# Shaping a nanobody against the Pam3 plug protein gp18

Our target is the cyanophage baseplate Pam3 plug gp18 domain-containing protein, possibly just one domain of it: MIYITVPDENDSLSQITINETDYNIRFTYNECYDYWSFGLYNSDEEPVVAMTRIVPNFPLFHFYSGGSLPDGVFGCISDTEKVGREAFNEGTAEFVFIPSDEMDE

Our starting binder is a nanobody of 118 residues: QVQLVESGGGLVQAGGSLRLSCAASGSISSDATLGWYRQAPGKQRDFLAVIYGNGVKLYADSVKGRFTISRDNAKNTAYLQMNSLKVEDTAVYYCAAMVDHQRGLIYWGQGTQVTVSS

Co-folded model of the target and the binder:
Amino acid sequence: MIYITVPDENDSLSQITINETDYNIRFTYNECYDYWSFGLYNSDEEPVVAMTRIVPNFPLFHFYSGGSLPDGVFGCISDTEKVGREAFNEGTAEFVFIPSDEMDE
Amino acid sequence: QVQLVESGGGLVQAGGSLRLSCAASGSISSDATLGWYRQAPGKQRDFLAVIYGNGVKLYADSVKGRFTISRDNAKNTAYLQMNSLKVEDTAVYYCAAMVDHQRGLIYWGQGTQVTVSS
């Protein structure tokens, strides 16, 4: 399991490495509706995961391994049902990637 | 509109097994992610397992090796096989379906009670 830092910004782009492949991950916070979203870009800055709302305690995506997509799932571990603007800063929520080799079948 | 109905809950002795079913009414894409959660009185709803459209499964550490999620897309049904049940598994078990990952749209069932006696 890989813990991913969510920067303290309403719109950020950071570099992460998954399965020895570099990606850029974008986090956005929507002030009007109080939710976070993430998106993933490959090293050529092409989108590989469209912006997706982060919901607590529901693993968000799995794509088949192949081409430019990372092999695993992204998710948000949260102590609460609401992932507010400060949740990642306060540590009540954590954004994670779970590689497929750490999952069953 | 999708509705989820859980069944198969009940009273079971510790060490026993139960199989929960979650039937979806309405049209659910084979790409929808199906999951099982539980909530004990006074606690937050806990993640147990999900199964993705491609058949990949993810389990919480607390149930890994004891619980098995499966799906039957022809019947729009998800299953949770629960083995080696413990008293701490006592909770209301909920089925969930995520049908719009970008919007975070999740449908929840009303829950089925599982009670594990020592």
């Amino acid at each position: 399991m890989i813990y991913i830092t969510v920067p303290d910004e309403n719109d950020s782009l950071s570099q992460i490495t998954i399965n020895e492949t570099d990606y850029n991950i974008r986090f956005t916070y929507n002030e009007c509706y109080d939710y976070w979203s993430f998106g993933l870009y490959n090293s050529d800055e092409e989108p590989v995961v469209a912006m997706t709302r982060i919901v607590p305690n529901f693993p968000l995506f799995h794509f088949y391994s192949g081409g430019s997509l990372p092999d695993g799932v992204f998710g948000c571990i949260s102590d609460t049902e609401k992932v507010g603007r400060e949740a990642f800063n306060e540590g009540t929520a954590e954004f994670v990637f779970i590689p497929s080799d750490e999952m069953d079948e | 509109q999708v509705q989820l109905v859980e069944s198969g809950g009940g009273l079971v002795q510790a060490g026993g097994s139960l199989r929960l079913s979650c039937a979806a009414s309405g049209s659910i894409s084979s790409d929808a992610t199906l999951g099982w959660y539980r909530q004990a009185p006074g606690k937050q709803r806990d993640f147990l397992a999900v199964i993705y459209g491609n058949g990949v499964k993810l389990y919480a550490d607390s149930v890994k090796g004891r619980f098995t999620i499966s799906r039957d897309n022809a019947k729009n049904t998800a299953y949770l096989q629960m083995n080696s049940l413990k008293v701490e598994d006592t909770a209301v078990y909920y089925c969930a379906a995520m049908v719009d990952h970008q919007r975070g749209l999740i449908y929840w069932g009303q829950g089925t009670q599982v009670t594990v006696s020592s």

The site lies mostly in target loops, among residues A50 to F63, D79 to E81 and M103 to E105. Strand residues V73 and I98 and helical residues S100 and E102 complete it. Numbering runs sequentially along each chain, with no antibody scheme.

Every structure here is a prediction, and every verdict on binding is computed from those structures rather than measured. In each round, a script mutates the best design so far, which we call the parent. We begin without a reliable model of how the nanobody sits on its target.

## Round 1: H101->Y + Q102->P

After H101->Y + Q102->P in CDR3, the binder is predicted to hold the target more loosely than the parent does. Tyrosine enlarges a ring and proline restricts the backbone, but neither design docks convincingly, so contacts cannot explain the result.

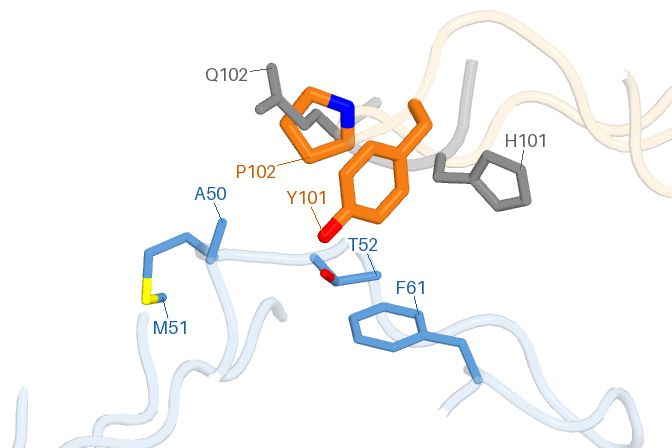
H101->Y + Q102->P near target A50, M51, T52 and F61, with the old binder laid onto the new pose, old side chains in gray, new ones in orange and target residues in blue. Only one of the repeated predictions is pictured each time, with dashes for its possible hydrogen bonds; the text counts only contacts that most of the models share.

## Round 2: H101->S + I106->E

With H101->S + I106->E introduced, predicted affinity falls. CDR3 gives up a ring and trades a hydrophobic side chain for an acid. The pose stays uncertain, and we cannot tell which change matters.

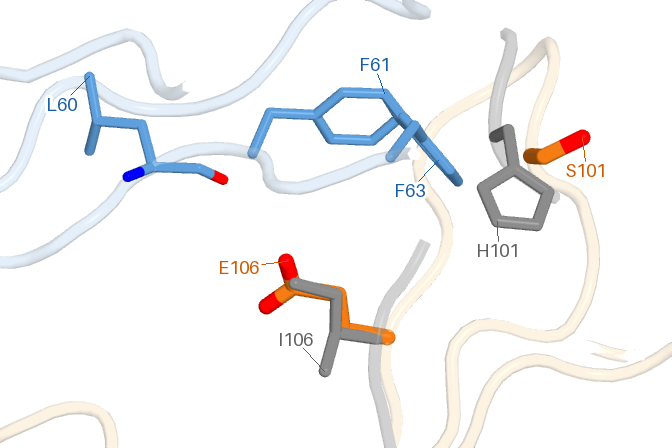
H101->S + I106->E near target L60, F61 and F63, with the old binder laid onto the new pose.

## Round 3: G55->S + M98->K

All told, the G55->S + M98->K variant is expected to bind more weakly. CDR2 loses a flexible glycine and CDR3 gains a positive charge, with no trustworthy interface to interpret.

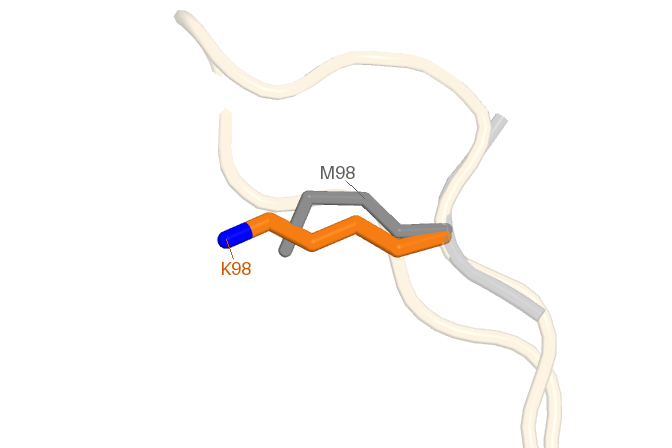
M98->K, with the old binder laid onto the new pose and no target residue close enough to draw.

## Round 4: Y59->W

After Y59->W, the modelled grip is looser than the parent's. A larger aromatic in CDR2 offers more surface to bury, yet the nanobody still finds no clear place to sit.

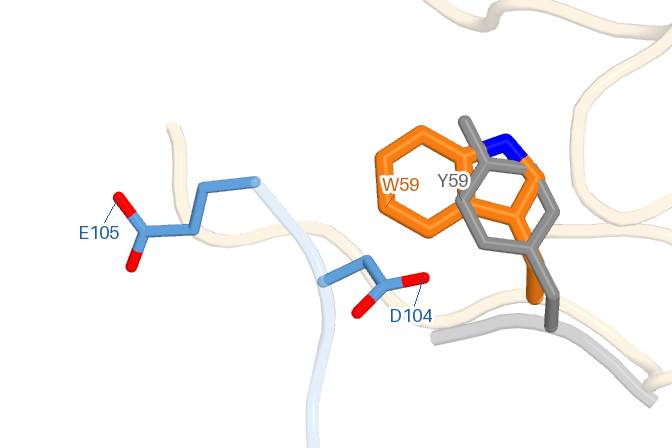
Y59->W with target D104 and E105.

## Round 5: N54->I

With N54->I in CDR2, computed affinity drops. A small amide becomes a branched hydrocarbon that cannot hydrogen-bond, though the docking is too doubtful to say whether that is the cause.

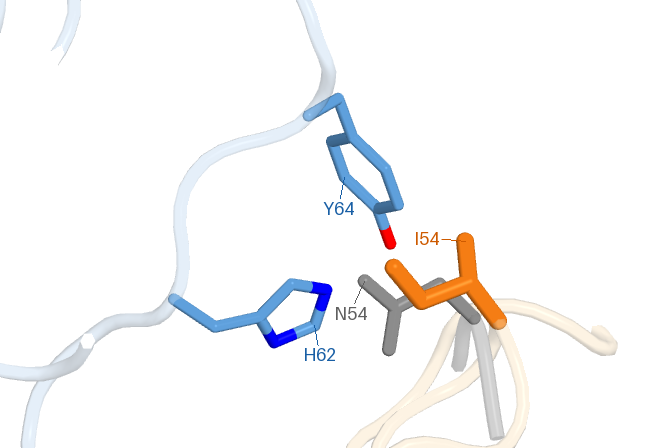
N54->I with target H62 and Y64.

## Round 6: V50->L + Y52->G

The V50->L + Y52->G variant comes out as a weaker predicted binder. One CDR2 side chain grows a little while another disappears entirely. Again, we have no dependable contacts to read.

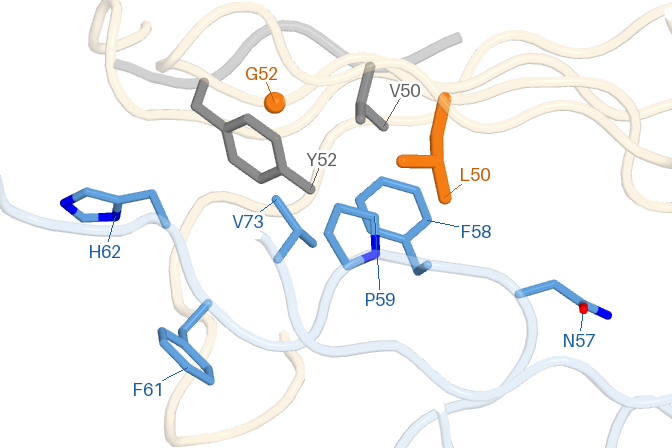
V50->L + Y52->G with target F58, P59, F61 and V73.

## Round 7: V50->T + Y59->N

After V50->T + Y59->N, we expect a looser hold than the parent's. Both mutations make CDR2 more polar, and the placement on the target remains unresolved.

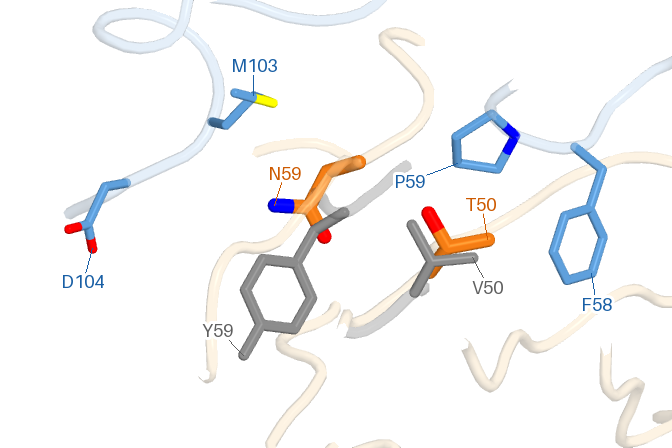
V50->T + Y59->N with target F58, P59, M103 and D104.

## Round 8: K57->V

With K57->V in place, predicted affinity declines. CDR2 loses a long, positively charged side chain, but without a credible pose we cannot name a partner it might have lost.

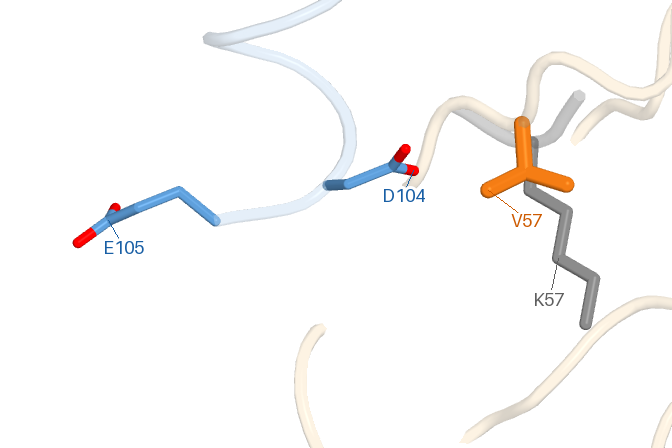
K57->V with target D104 and E105.

## Round 9: Y59->Q + R103->P

Overall, the Y59->Q + R103->P variant is computed to bind less strongly. It removes a ring from CDR2 and a charge from CDR3, and the uncertain model offers no explanation.

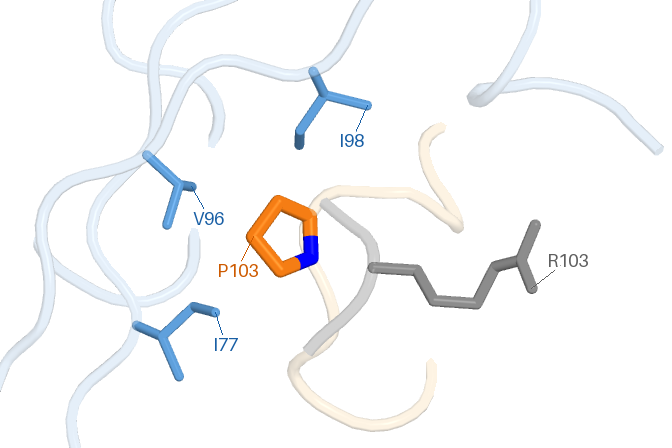
R103->P near target I77, V96 and I98, with the old binder laid onto the new pose.

## Round 10: K57->Y + Y59->K

After K57->Y + Y59->K, the binder is modelled as holding on less tightly than the parent. Ring and charge swap places in CDR2, preserving its composition and leaving the docking unsettled.

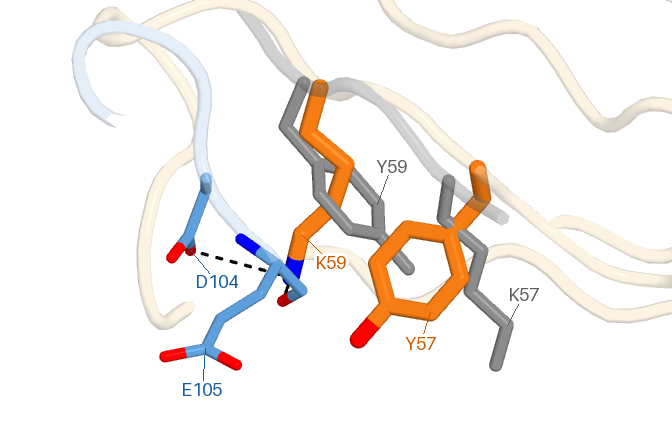
K57->Y + Y59->K near target D104 and E105, with the old binder laid onto the new pose.

## Round 11: V50->E

With V50->E introduced, expected affinity goes down. An acid replaces a small hydrophobic residue in CDR2. Charges are costly to bury, but no reliable structure tells us whether that applies here.

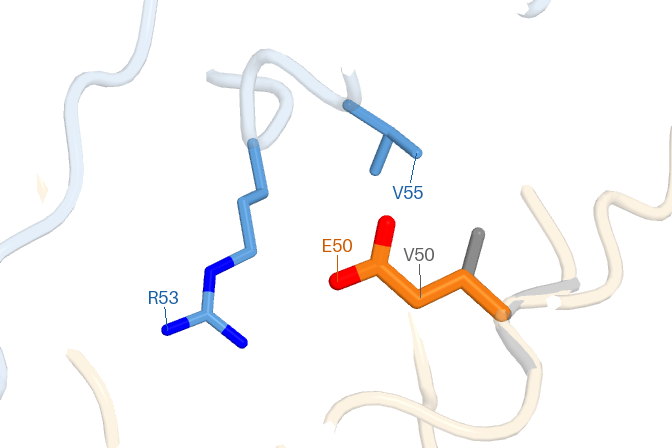
V50->E near target R53 and V55, with the old binder laid onto the new pose.

## Round 12: K57->R + H101->Y

Taken together, K57->R + H101->Y weakens predicted binding, so we keep the starting design. CDR2 retains its charge and CDR3 gets a bigger ring. Like every comparison so far, this one rests on two doubtful poses and says little about either position.

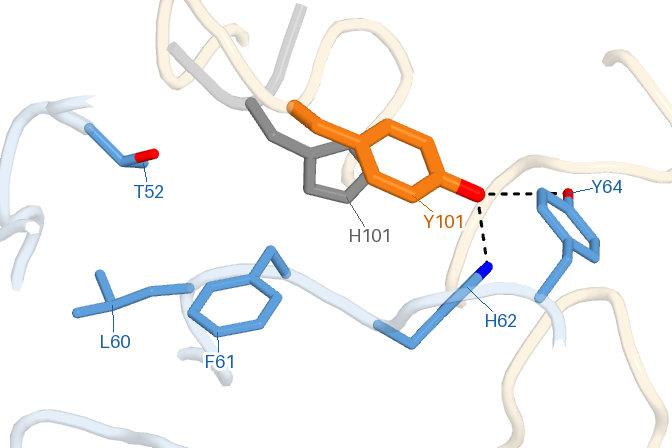
H101->Y with target T52, L60, F61 and H62.

## Round 13: Y52->F + Q102->Y

After Y52->F + Q102->Y, the binder is predicted to hold on far more tightly, and this becomes our parent. We now have a credible pose. In CDR2, binder F52 nestles against target P59, F61 and V73. In CDR3, binder Y102 rests on target A50, and its backbone hydrogen-bonds to that of target R53.

The surface under binder F52 is nonpolar, so shedding the hydroxyl plausibly avoids burying a polar group, while Y102 offers a broader face than glutamine. The mutations arrive together, however, so neither can claim the credit.

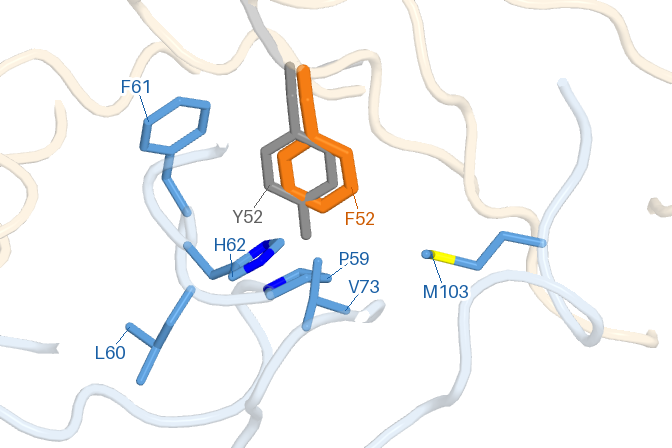
Y52->F with target P59, F61, V73 and M103.

## Round 14: G55->V

With G55->V introduced, computed affinity falls sharply, and the parent stays. Binder G55 in CDR2 only grazes target E105, yet with valine the pose is no longer reliable. So slight a contact hardly explains the loss. Perhaps the loop needs a backbone shape that glycine adopts easily and branched valine resists.

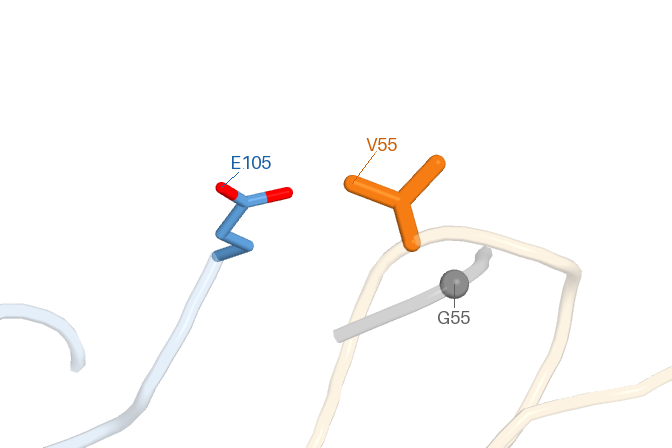
G55->V near target E105, with the variant laid onto the earlier design's pose.

## Round 15: H101->M

All told, the H101->M variant is predicted to bind more strongly, and we carry it forward. In CDR3, the histidine leaned on target F61. Methionine keeps that contact, reaches target T52 and H62, and takes over from binder Y102 in pairing with the backbone of target R53.

Elsewhere, binder R103 gains a backbone hydrogen bond to target R53 and binder F52 reaches target M103, while binder V50 leaves target F58. A flexible, nonpolar chain probably fits this spot better than a rigid, polar ring.

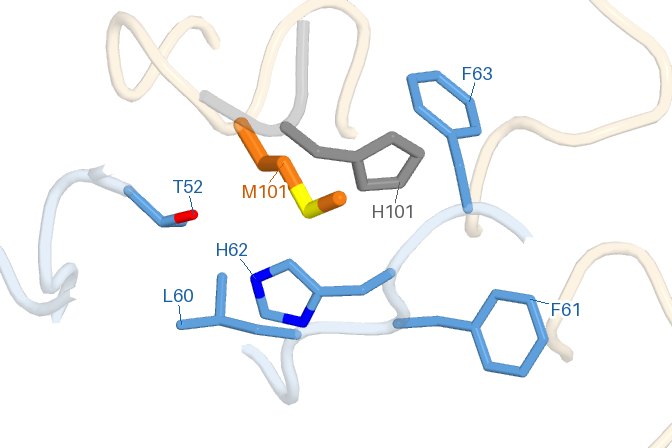
H101->M with target T52, F61 and H62.

## Round 16: G53->S + V56->K

After G53->S + V56->K in CDR2, the modelled hold is tighter than the parent's, and we keep both. Binder G53 had no consistent contact, and serine just brushes target F61 and F63. Binder V56 lay against target M103. Lysine preserves that contact and extends to a salt bridge with target E105.

Binder K57 also settles against target D104 and E105, and framework K64 forms a salt bridge with target D104, though binder F47 loses target P59. Lysine seems well suited here, with a hydrocarbon stem for the methionine and a positive tip for the acid. Still, no variant separates it from the serine.

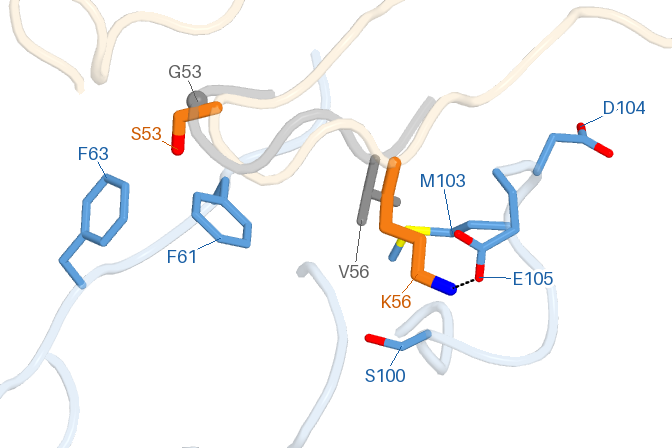
G53->S + V56->K with target F61, F63, M103, D104 and E105.

## Round 17: Y59->F + Y102->H

With Y59->F + Y102->H introduced, predicted affinity falls, so we keep neither. In CDR2, binder F59 touches target D104 as the tyrosine did, but binder K64 loses its salt bridge to that residue. In CDR3, binder H102 stays on target A50 and hydrogen-bonds with the backbones of target M51 and R53. However, it gives up the tyrosine's contact with target T52, and binder M101 loses that contact too.

The new hydrogen bonds apparently fail to repay the lost packing and charge pairing, although we cannot divide the cost between the mutations.

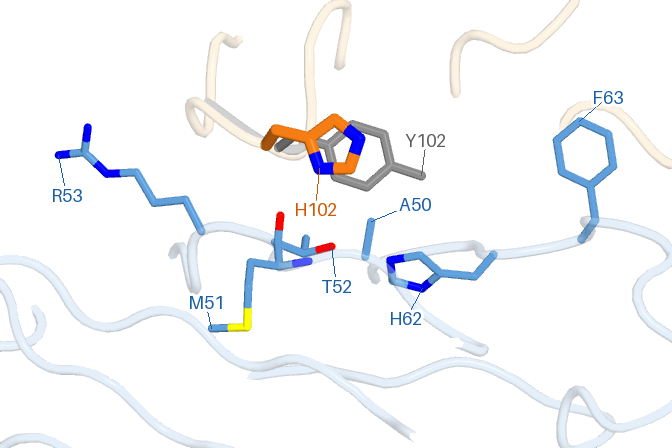
Y102->H with target A50, M51, T52 and R53.

## Round 18: A97->P

The A97->P variant is expected to bind far more weakly, and the parent stands. Binder A97, at the base of CDR3, makes only glancing contact with target F58, and with proline the docking becomes uncertain. Proline removes a backbone hydrogen-bond donor and restricts rotation, so it may distort the base of the loop.

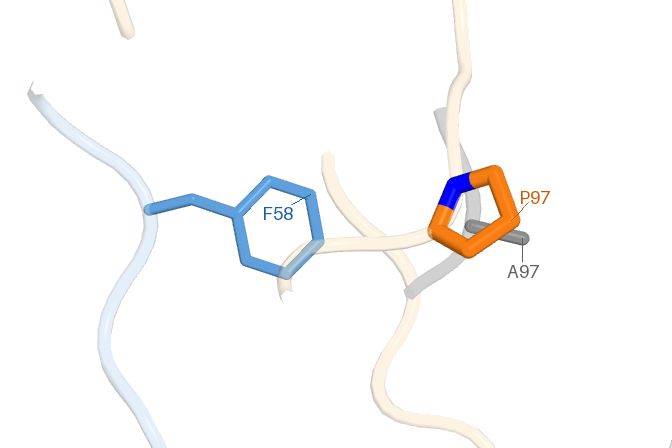
A97->P near target F58, with the variant laid onto the earlier design's pose.

## What this target wants

The best design comes from round 16 and carries Y52->F + G53->S + V56->K + H101->M + Q102->Y. It has a confidently modelled interface and is predicted to bind far better than the start.

Here is its sequence: QVQLVESGGGLVQAGGSLRLSCAASGSISSDATLGWYRQAPGKQRDFLAVIFSNGKKLYADSVKGRFTISRDNAKNTAYLQMNSLKVEDTAVYYCAAMVDMYRGLIYWGQGTQVTVSS

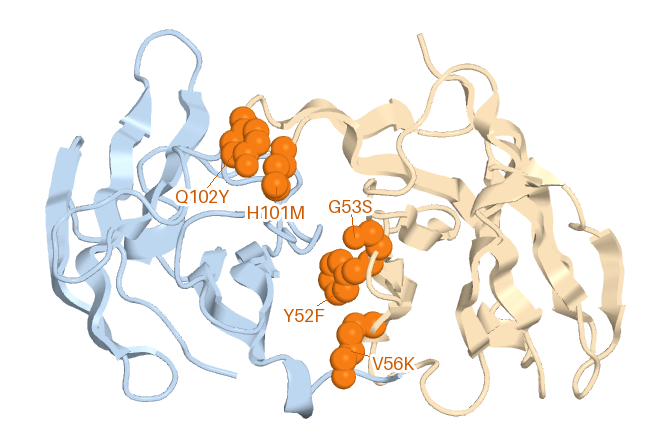
The whole final complex, with the target in pale blue, the binder in pale orange and side chains that differ from the start as orange spheres.

First, the predictions favor nonpolar cover for the target's hydrophobic surface. Phenylalanine at binder position 52 meets target P59, F61, V73 and M103, with binder V50 and L58 also on target P59. Binder T33, Y37, M98 and I106 gather around target F58, although these contacts are never tested individually.

Second, they favor a CDR3 that fits closely along the neighboring loop. That means flexible methionine at binder 101, against target T52, F61 and H62, and a broad aromatic such as tyrosine at binder 102, over target A50 and T52. Backbone hydrogen bonding to target R53 accompanies this packing.

Third, they favor positive side chains facing the target's acidic end. Binder K56 pairs with target E105 and binder K64 with target D104, supported by binder K57 and Y59.

The predictions argue against valine at binder 55 and proline at binder 97, where small residues appear to matter despite making little contact. More tentatively, they discourage trading packing and a salt bridge for extra hydrogen bonds. Whether any of these designs really binds remains a question for experiment.